Minibinder variants against a Sphingomonadaceae endonuclease domain-containing protein

The target was an endonuclease domain-containing protein from Sphingomonadaceae.

Target sequence: MTLPEGLLWQALRQRPNGFKFRRQHPAGIYILDFYCAVVRLAIEVDGSSHDGPDALRHDAARTHWLTAQGVTVLRITAADILRDLPAVVDHIISHSQRLLPLHRSPCRGGMITSGTRQIAHVPPPAH

Starting binder sequence: MLEELFKKAYEKLKEEGLNRILNLLEEVIKNAEYIEEGEEEDSNPGYGYINFTSPDYDAEISFRREGGKLYAQVVIYYKDEAIDSVRILLEEQ

In silico complex, binder last:
């Protein structure tokens, strides 16, 4: 995990505005840097890209496949993370909030104990 | 229905002898404090997920139809990082 990825993860793991992000989420043949399941948002840090035509074609195929699976892909540059991490996090949260009304309500209640605490930090998607 | 798909996925894990991830899944479910479900409404029908959250571990089971075949993916997370996963075929077309 690169320094920019590590900085972003430190922020995203705090569940900003209640959004839960996963690291290294498997999706088909791809591994997503960060992923928020409730809004099906993948965050890809541009700094792990490789130069050349093959890298560009692979990025396009990856995005096409993920989009076909209902996953929105948001690319963030390593430079932006290093320059202004709070702004990057705000951007990700704004994107997540805009996606939230497009998805089904995530939950029909907690199970045995404190499930409601996690709901209180992330509103369910509206229908 | 997500409950029926979950039961089918669980039985498939047993049938295929995927004991490591089955045991992890069972332990997370046993200790779960919260369950989250989501379903896709749009042109990608059949997508859905169930996530079980315990203190340090989550187990997510997601369902997706590709080319008429229905797949389940099980992912185990430790502190929100994926540490194990499997993708299994639930239904042929």
């Amino acid at each position: 995990m690169t320094l920019p990825e590590g900085l972003l993860w430190q922020a995203l793991r705090q569940r900003p505005n209640g959004f839960k992000f996963r690291r290294q989420h498997p999706a088909g043949i791809y591994i997503l840097d960060f992923y928020c399941a409730v809004v099906r948002l993948a965050i890809e840090v541009d700094g792990s890209s490789h130069d050349g035509p093959d890298a560009l074609r692979h990025d396009a195929a990856r995005t096409h496949w993920l989009t076909a699976q209902g996953v929105t892909v948001l690319r963030i540059t390593a430079a932006d993370i290093l320059r202004d991490l709070p702004a990057v996090v705000d951007h990700i949260i704004s994107h997540s909030q805009r996606l939230l009304p497009l998805h089904r309500s995530p939950c029909r209640g907690g199970m045995i104990t404190s499930g409601t605490r996690q709901i209180a930090h992330v509103p369910p998607p509206a229908h | 229905m997500l409950e029926e798909l979950f039961k089918k996925a669980y039985e498939k894990l047993k049938e295929e002898g995927l004991n490591r991830i089955l045991n992890l899944l069972e332990e997370v479910i046993k200790n779960a404090e919260y369950i989250e479900e989501g379903e896709e409404e749009d042109s990608n029908p059949g997508y859905g997920y169930i996530n079980f959250t315990s203190p340090d571990y989550d187990a997510e089971i997601s369902f997706r139809r590709e080319g008429g075949k229905l797949y389940a993916q099980v992912v185990i997370y430790y502190k929100d990082e994926a540490i194990d996963s499997v993708r299994i075929l639930l239904e042929e077309q």

All structures and effects on binding reported here came from computation, not experiment.

The first variant put threonine in place of the binder's Glu33 and leucine in place of Tyr34. Glu33 had grazed target Met111 and Ile112, while Tyr34 had rested on target Gly110. Predicted binding was about the same, so the starting design remained the incumbent. Both new residues only skimmed that stretch, suggesting that the tyrosine's packing had contributed little.

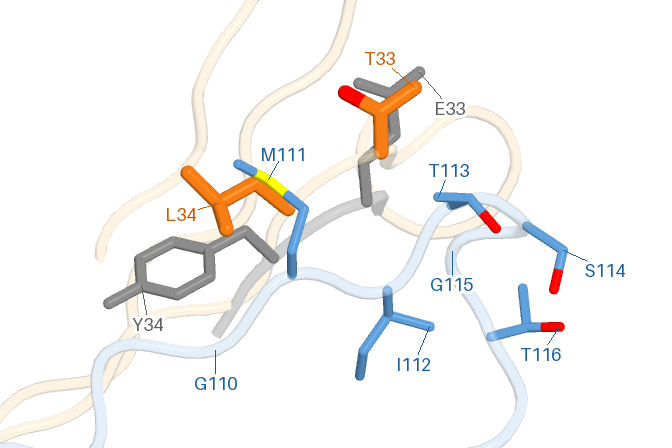
Thr33 and Leu34 near target Gly110, Met111 and Ile112, with old side chains in gray, new ones in orange and target residues in blue. Each close-up shows one of several predicted models, with close polar atoms joined by dashes; only those that persist from model to model count as bonds in the text.

Next came tyrosine in place of Glu33, on the fringe of target Met111 and Ile112, and aspartate in place of Glu41, which had no steady partner. This variant ranked level with the incumbent and was set aside. Tyr33 formed a backbone hydrogen bond with target Ile112, and Asp41 gained a salt bridge to target Arg40 and a hydrogen bond to His103. Binder Glu40 lost its own bridge to Arg40, so one acid may simply have taken over from another.

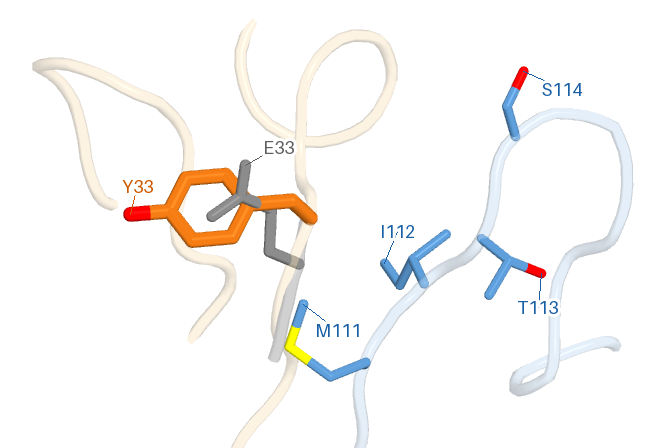
Tyrosine in place of Glu33, beside target Met111 and Ile112.

Valine in place of Ile35 was paired with glutamate in place of Asp58. Ile35 had brushed target Gly109 and Gly110; Asp58 had formed salt bridges with target Lys20 and Arg22 and lain against the latter. Expected affinity hardly moved, and neither change was kept. In a shifted pose, Val35 bonded to the Gly110 backbone and leaned on target Ile112, while Glu58 preserved both bridges. Arg22 gained binder Glu60 as a partner but lost Asn51 and Asp80, so gains and losses plausibly cancelled.

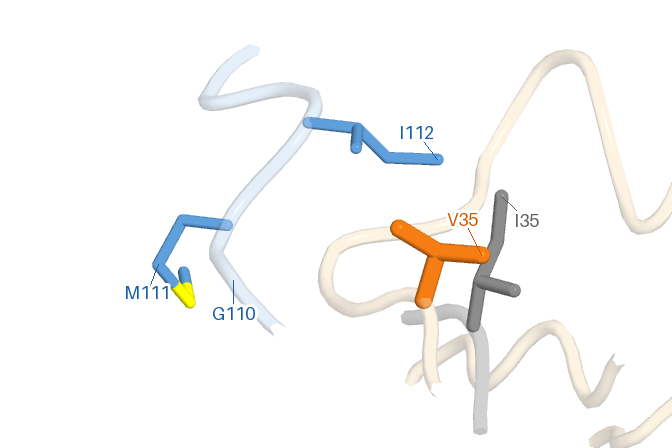
Valine in place of Ile35, with target Gly110, Met111 and Ile112.

Lysine then went in place of Glu33, the first-strand residue lightly touching target Met111 and Ile112. The variant was predicted to bind better and became the incumbent. The binder repositioned, and Lys33 made a backbone hydrogen bond with target Ile119, while binder Tyr34 and Glu37 let go of target Gly110 and Arg108, respectively. Since the new bond involved no side chain, lysine may have helped indirectly by favoring a different arrangement along this strand.

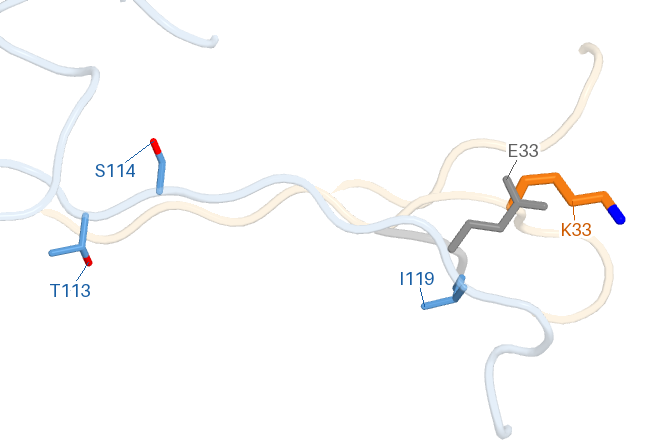
Lysine in place of Glu33, with target Thr113, Ser114 and Ile119.

The following variant had threonine in place of Glu11, a helix residue that grazed target Ala126, and isoleucine in place of Lys33, the backbone partner of target Ile119. It ranked worse and was dropped. Neither new residue held a steady contact, although the altered pose let binder Glu36 pair with target Lys20. Losing the Ile119 bond was a plausible cause, but the two changes were not separated.

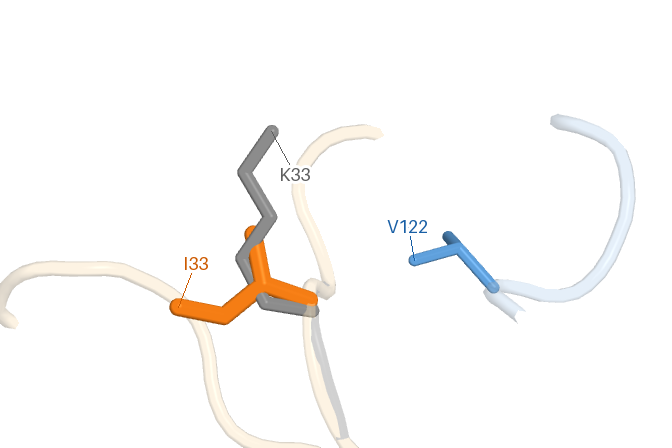
Isoleucine in place of Lys33 near target Val122, with the old binder laid onto the new pose.

On the binder's third strand, isoleucine went in place of Glu60 and lysine in place of Arg64. Glu60 had made glancing contact with target His25 and Ala37, and Arg64 had lain against target Gln69 and hydrogen-bonded to its backbone. The pair was expected to reduce affinity sharply, and the incumbent stood. No reliable pose emerged, leaving no contacts to explain the drop.

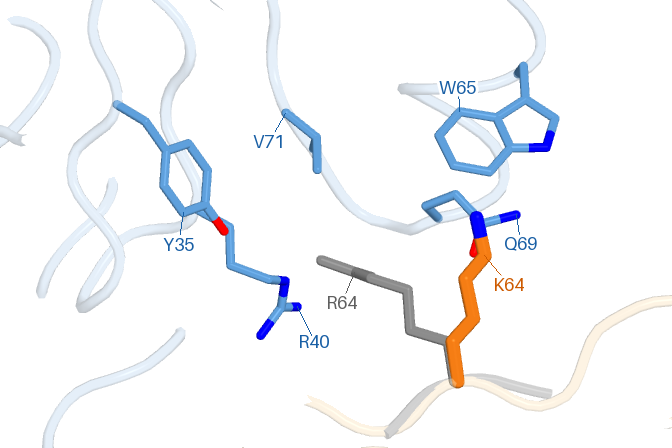
Lysine in place of Arg64 near target Arg40, Trp65 and Gln69, with the variant laid onto the earlier design's pose.

Isoleucine in place of Val75 and methionine in place of Ser85 altered two residues on neighboring strands that both sat against target Pro26. This variant was predicted to bind far worse and was discarded. Its placement on the target was uncertain. Both replacements were larger, so crowding around the rigid proline ring was one possible reason.

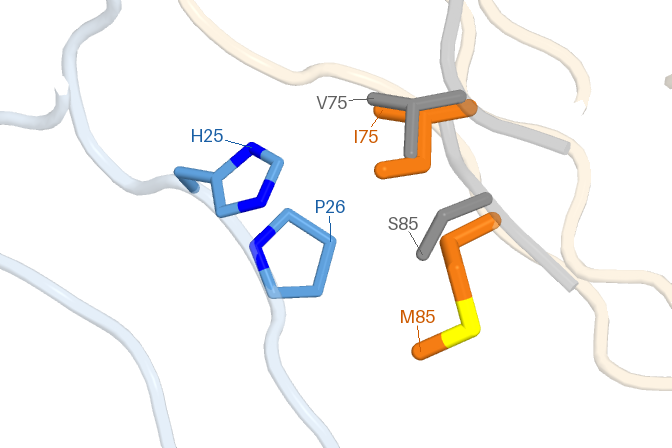
Isoleucine in place of Val75 and methionine in place of Ser85, with target His25 and Pro26.

Tyrosine in place of Gly38 came with glutamate in place of Lys79. Gly38 had just reached target Thr113 and Ser114, and Lys79 had skimmed target Trp9 and Arg13. Together the changes were expected to enhance affinity, and both joined Lys33 in the incumbent. The pose moved, parting binder Tyr34 from target Gln118. Tyr38 lay against target His103 and Arg104 and hydrogen-bonded to the His103 backbone, while Glu79 formed a salt bridge with Arg13. The added aromatic surface, the charge reversal beside an arginine, or both could have been responsible.

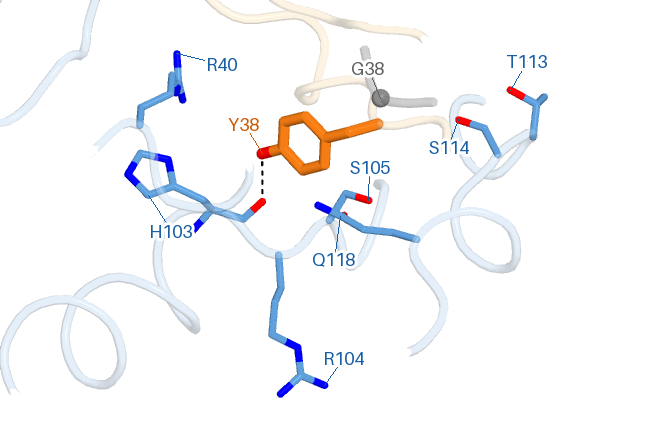
Tyrosine in place of Gly38, with target His103, Arg104 and Ser105.

Another variant carried leucine in place of Glu41, which had brushed target Arg108, and aspartate in place of Glu60, at the edge of target His25 and Ala37. It ranked worse, leaving the incumbent in place. Leu41 found no steady partner. In the shifted pose, Asp60 paired with target Arg22, which lost its hydrogen bond to binder Asn51; binder Tyr38 and Thr53 also reached target Val38 and Lys20. A similar exchange at Arg22 had been neutral earlier, so the contacts did not clearly explain the decline.

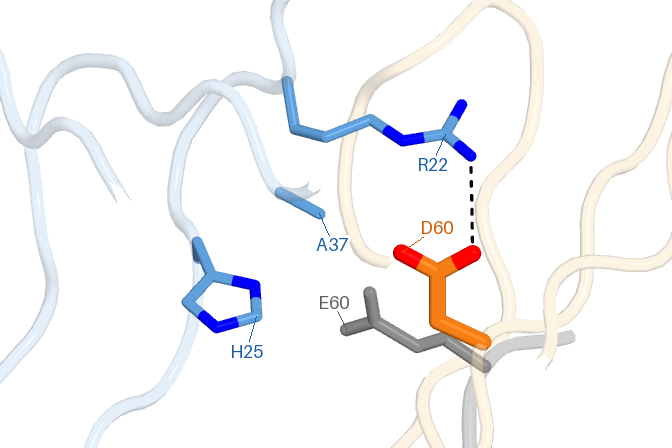
Aspartate in place of Glu60, with target Arg22, His25 and Ala37.

Leucine was tried in place of Tyr38, the partner of target His103 and Arg104, along with glutamate in place of Ala82, whose backbone bonded to that of target Arg23. Predicted binding was much worse, and the changes were dropped. The complex could not be modelled with confidence. Leucine lacked the tyrosine's ring and hydroxyl, and glutamate might have disturbed the close backbone pairing, but neither could be singled out.

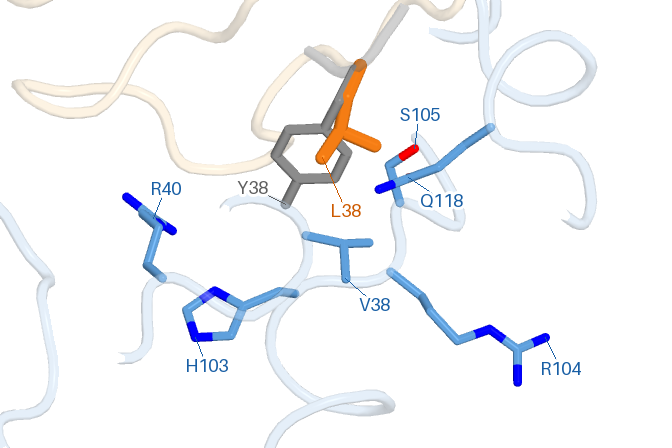
Leucine in place of Tyr38 near target His103 and Arg104, with the variant laid onto the earlier design's pose.

Glutamine in place of Glu40 was combined with arginine in place of Tyr77. Glu40 had formed a salt bridge with target Arg40, while Tyr77 had rested on target Arg22 and hydrogen-bonded to His25. The variant ranked far below the incumbent and gave no dependable pose. Removing an acid near one arginine and adding a positive charge near another probably suited this basic surface poorly.

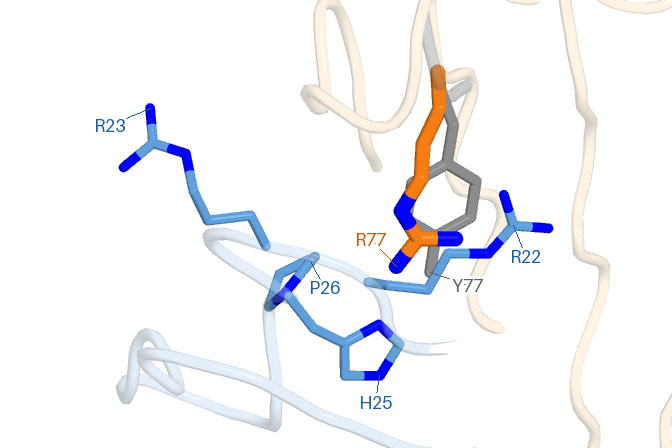
Arginine in place of Tyr77 near target Arg22 and His25, with the variant laid onto the earlier design's pose.

Tryptophan in place of Asp80 and leucine in place of Ala82 came next. Both old residues had bonded to the backbone of target Arg23, and Asp80 had also lain against target Trp9 and formed salt bridges with Arg15 and Arg22. A large reduction in affinity was predicted, so the incumbent stayed. With no trustworthy pose, the reason could only be inferred: the acid was gone, and bulky side chains may have kept the backbones apart.

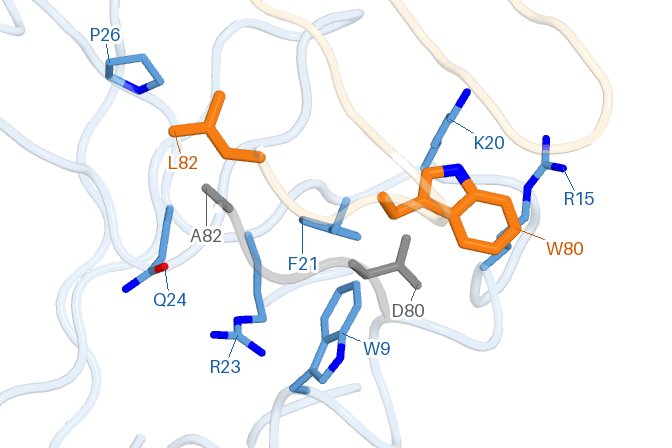
Tryptophan in place of Asp80 and leucine in place of Ala82, with target Trp9, Arg15 and Arg23.

Lysine in place of Pro55 changed a binder loop position with no stable target contact. The variant ranked about the same and was not adopted. Lys55 found no partner either. The pose shifted and binder Tyr38 came off target Arg104, hinting that this particular contact was dispensable.

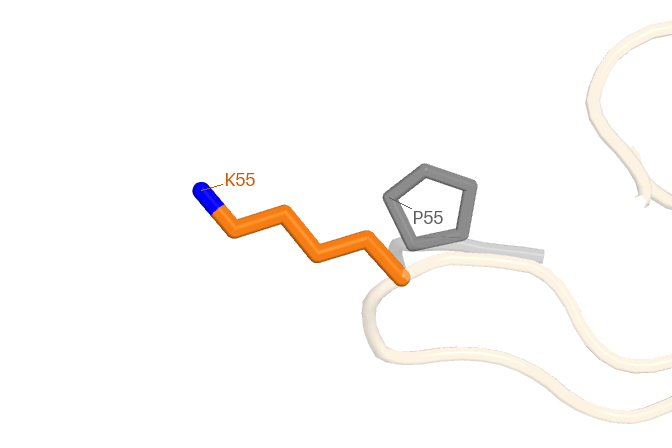
Lysine in place of Pro55, with the old binder laid onto the new pose and no target residue close enough to draw.

Asparagine then went in place of Asp42, a loop residue in marginal contact with target Arg108. Expected affinity was essentially unchanged, and the incumbent was retained. Asn42 made no lasting contact, so the lost charge had probably been too peripheral to matter.

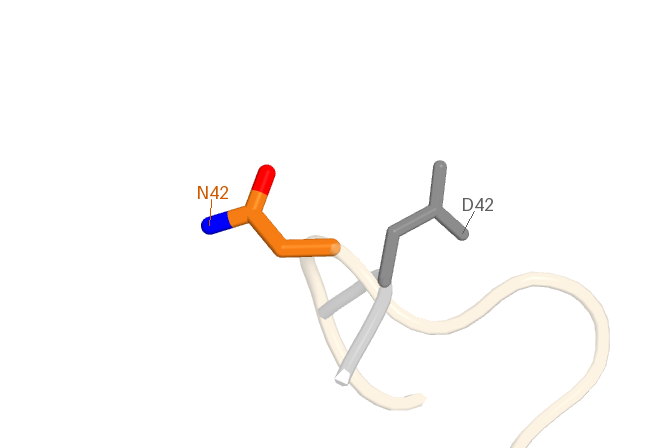
Asparagine in place of Asp42, with the old binder laid onto the new pose and no target residue within drawing range.

Serine in place of Asp80 was joined by arginine in place of Glu81. Asp80 had engaged target Trp9, Arg15, Arg22 and the Arg23 backbone, and Glu81 had lain along Arg23 in a salt bridge. This variant was predicted to bind worse and was not kept. Ser80 preserved the backbone bond and touched Trp9 and Arg22, while Arg81 rested on target Arg23 and Gln24. However, the salt bridges from both positions vanished, as did the one from binder Glu79 to target Arg13. Weaker charge pairing likely outweighed new contacts elsewhere, such as binder Phe6 against target Ile119.

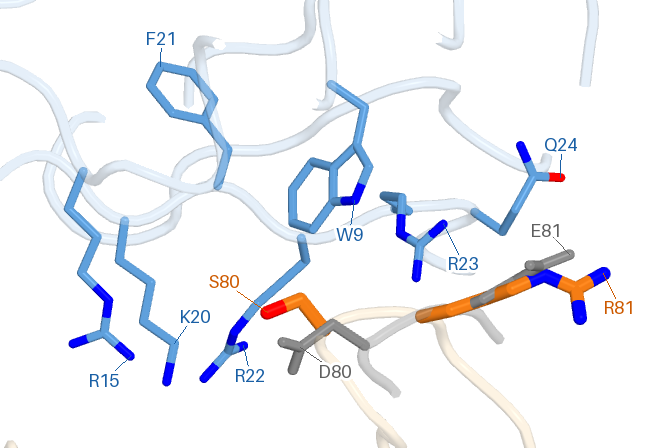
Serine in place of Asp80 and arginine in place of Glu81, with target Trp9, Arg15, Arg22 and Arg23.

Glutamine in place of Arg64 was tried with histidine in place of Ser85. Arg64 had packed against and hydrogen-bonded to target Gln69 while sitting near target Arg40; Ser85 had touched target Pro26. The variant ranked better and became the incumbent. Gln64 only grazed Gln69, His85 stayed against Pro26, and binder Glu66 gained a hydrogen bond to target Trp65, though Glu79 lost its bridge to target Arg13. Relief of repulsion between the two arginines may have helped, as may a ring against the proline, but neither change was tested alone.

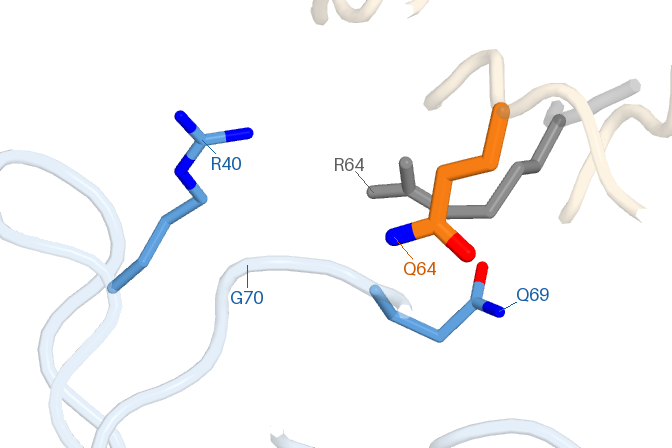
Glutamine in place of Arg64, with target Arg40, Gln69 and Gly70.

Methionine in place of Tyr49, which had rested on target Ala37, came with isoleucine in place of Glu60, which had brushed target His25 and Ala37. The changes were expected to reduce affinity greatly and were discarded. No pose could be trusted. Both variants containing Ile60 had now fared badly, casting suspicion on a hydrophobic residue there, although each carried a second change.

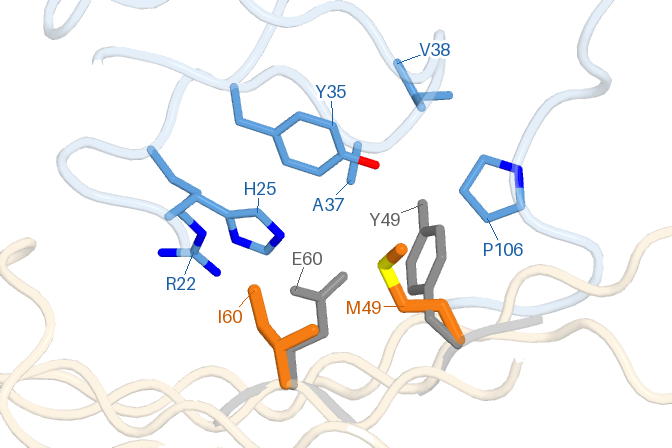
Methionine in place of Tyr49 and isoleucine in place of Glu60 near target Arg22, His25 and Ala37, with the variant laid onto the earlier design's pose.

Arginine in place of Tyr77, the residue lying on target Arg22 and hydrogen-bonded to His25, was also tried by itself. It was predicted to bind far worse than the incumbent. Arg77 kept both contacts but brought its positive charge close to Arg22. The pose shifted, and Arg22 lost its hydrogen bond to binder Asn51 and its packing with Asp58. Repulsion was the likely cause, and this change could have accounted for the earlier decline alongside Gln40.

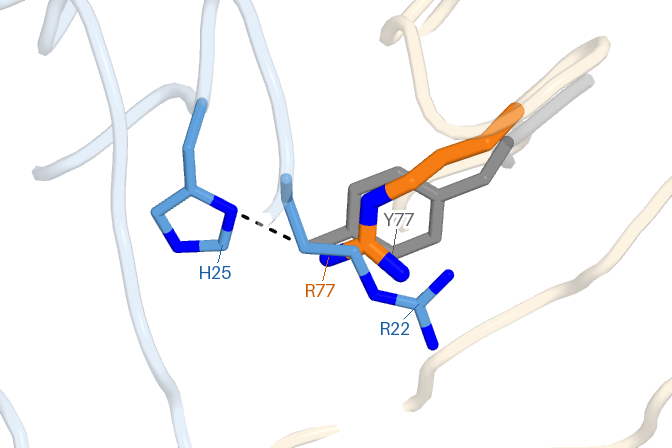
Arginine in place of Tyr77, beside target Arg22 and His25.

The best design overall carried lysine in place of Glu33, tyrosine in place of Gly38, glutamine in place of Arg64, glutamate in place of Lys79 and histidine in place of Ser85. It ranked far better than the start, and its interface was predicted with confidence.

Final binder sequence: MLEELFKKAYEKLKEEGLNRILNLLEEVIKNAKYIEEYEEEDSNPGYGYINFTSPDYDAEISFQREGGKLYAQVVIYYEDEAIDHVRILLEEQ

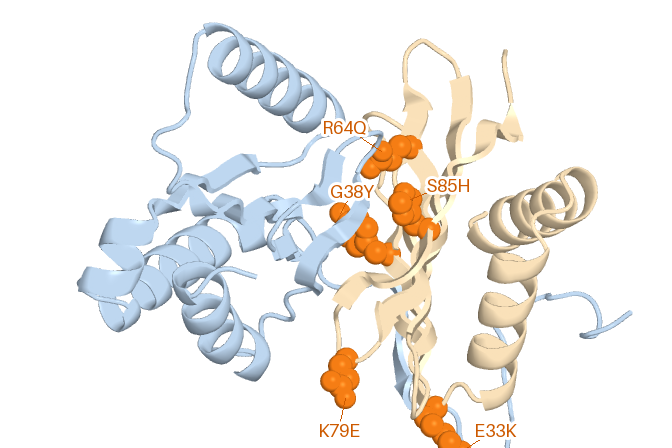
The whole final complex, with the target in pale blue, the binder in pale orange and side chains that differ from the start as orange spheres.

Taken together, the predictions favored an acidic binder surface built around the target strand from Arg22 to Pro26. Binder Asp80 and Ala82 paired with the backbone of target Arg23, while the acids Asp58, Asp80 and Glu81 collectively met target Arg15, Arg22 and Arg23. Binder Tyr77 offered an uncharged ring to Arg22 and a hydrogen bond to target His25, and Asn51 gave Arg22 a further polar partner. Binder Gln73, Val75 and His85 covered Pro26.

Around that core, the favored design placed binder Tyr49 on target Ala37, Glu40 and Tyr47 on target Arg40, Glu66 on target Trp65, and Ile35 and Glu37 on target Ile119. The predictions preferred lysine at binder position 33, an aromatic at 38 together with an acid at 79, and a neutral amide at 64 together with histidine at 85. The bonds first made by Lys33 and Glu79 were absent from the final interface, so their roles remained less certain.

The clearest thing to avoid was a positive charge at binder position 77. On the evidence of paired changes, the predictions also disfavored removing the acids at 80 and 81, enlarging Ala82, placing isoleucine at 60, and putting larger hydrophobic side chains at 75 and 85 together.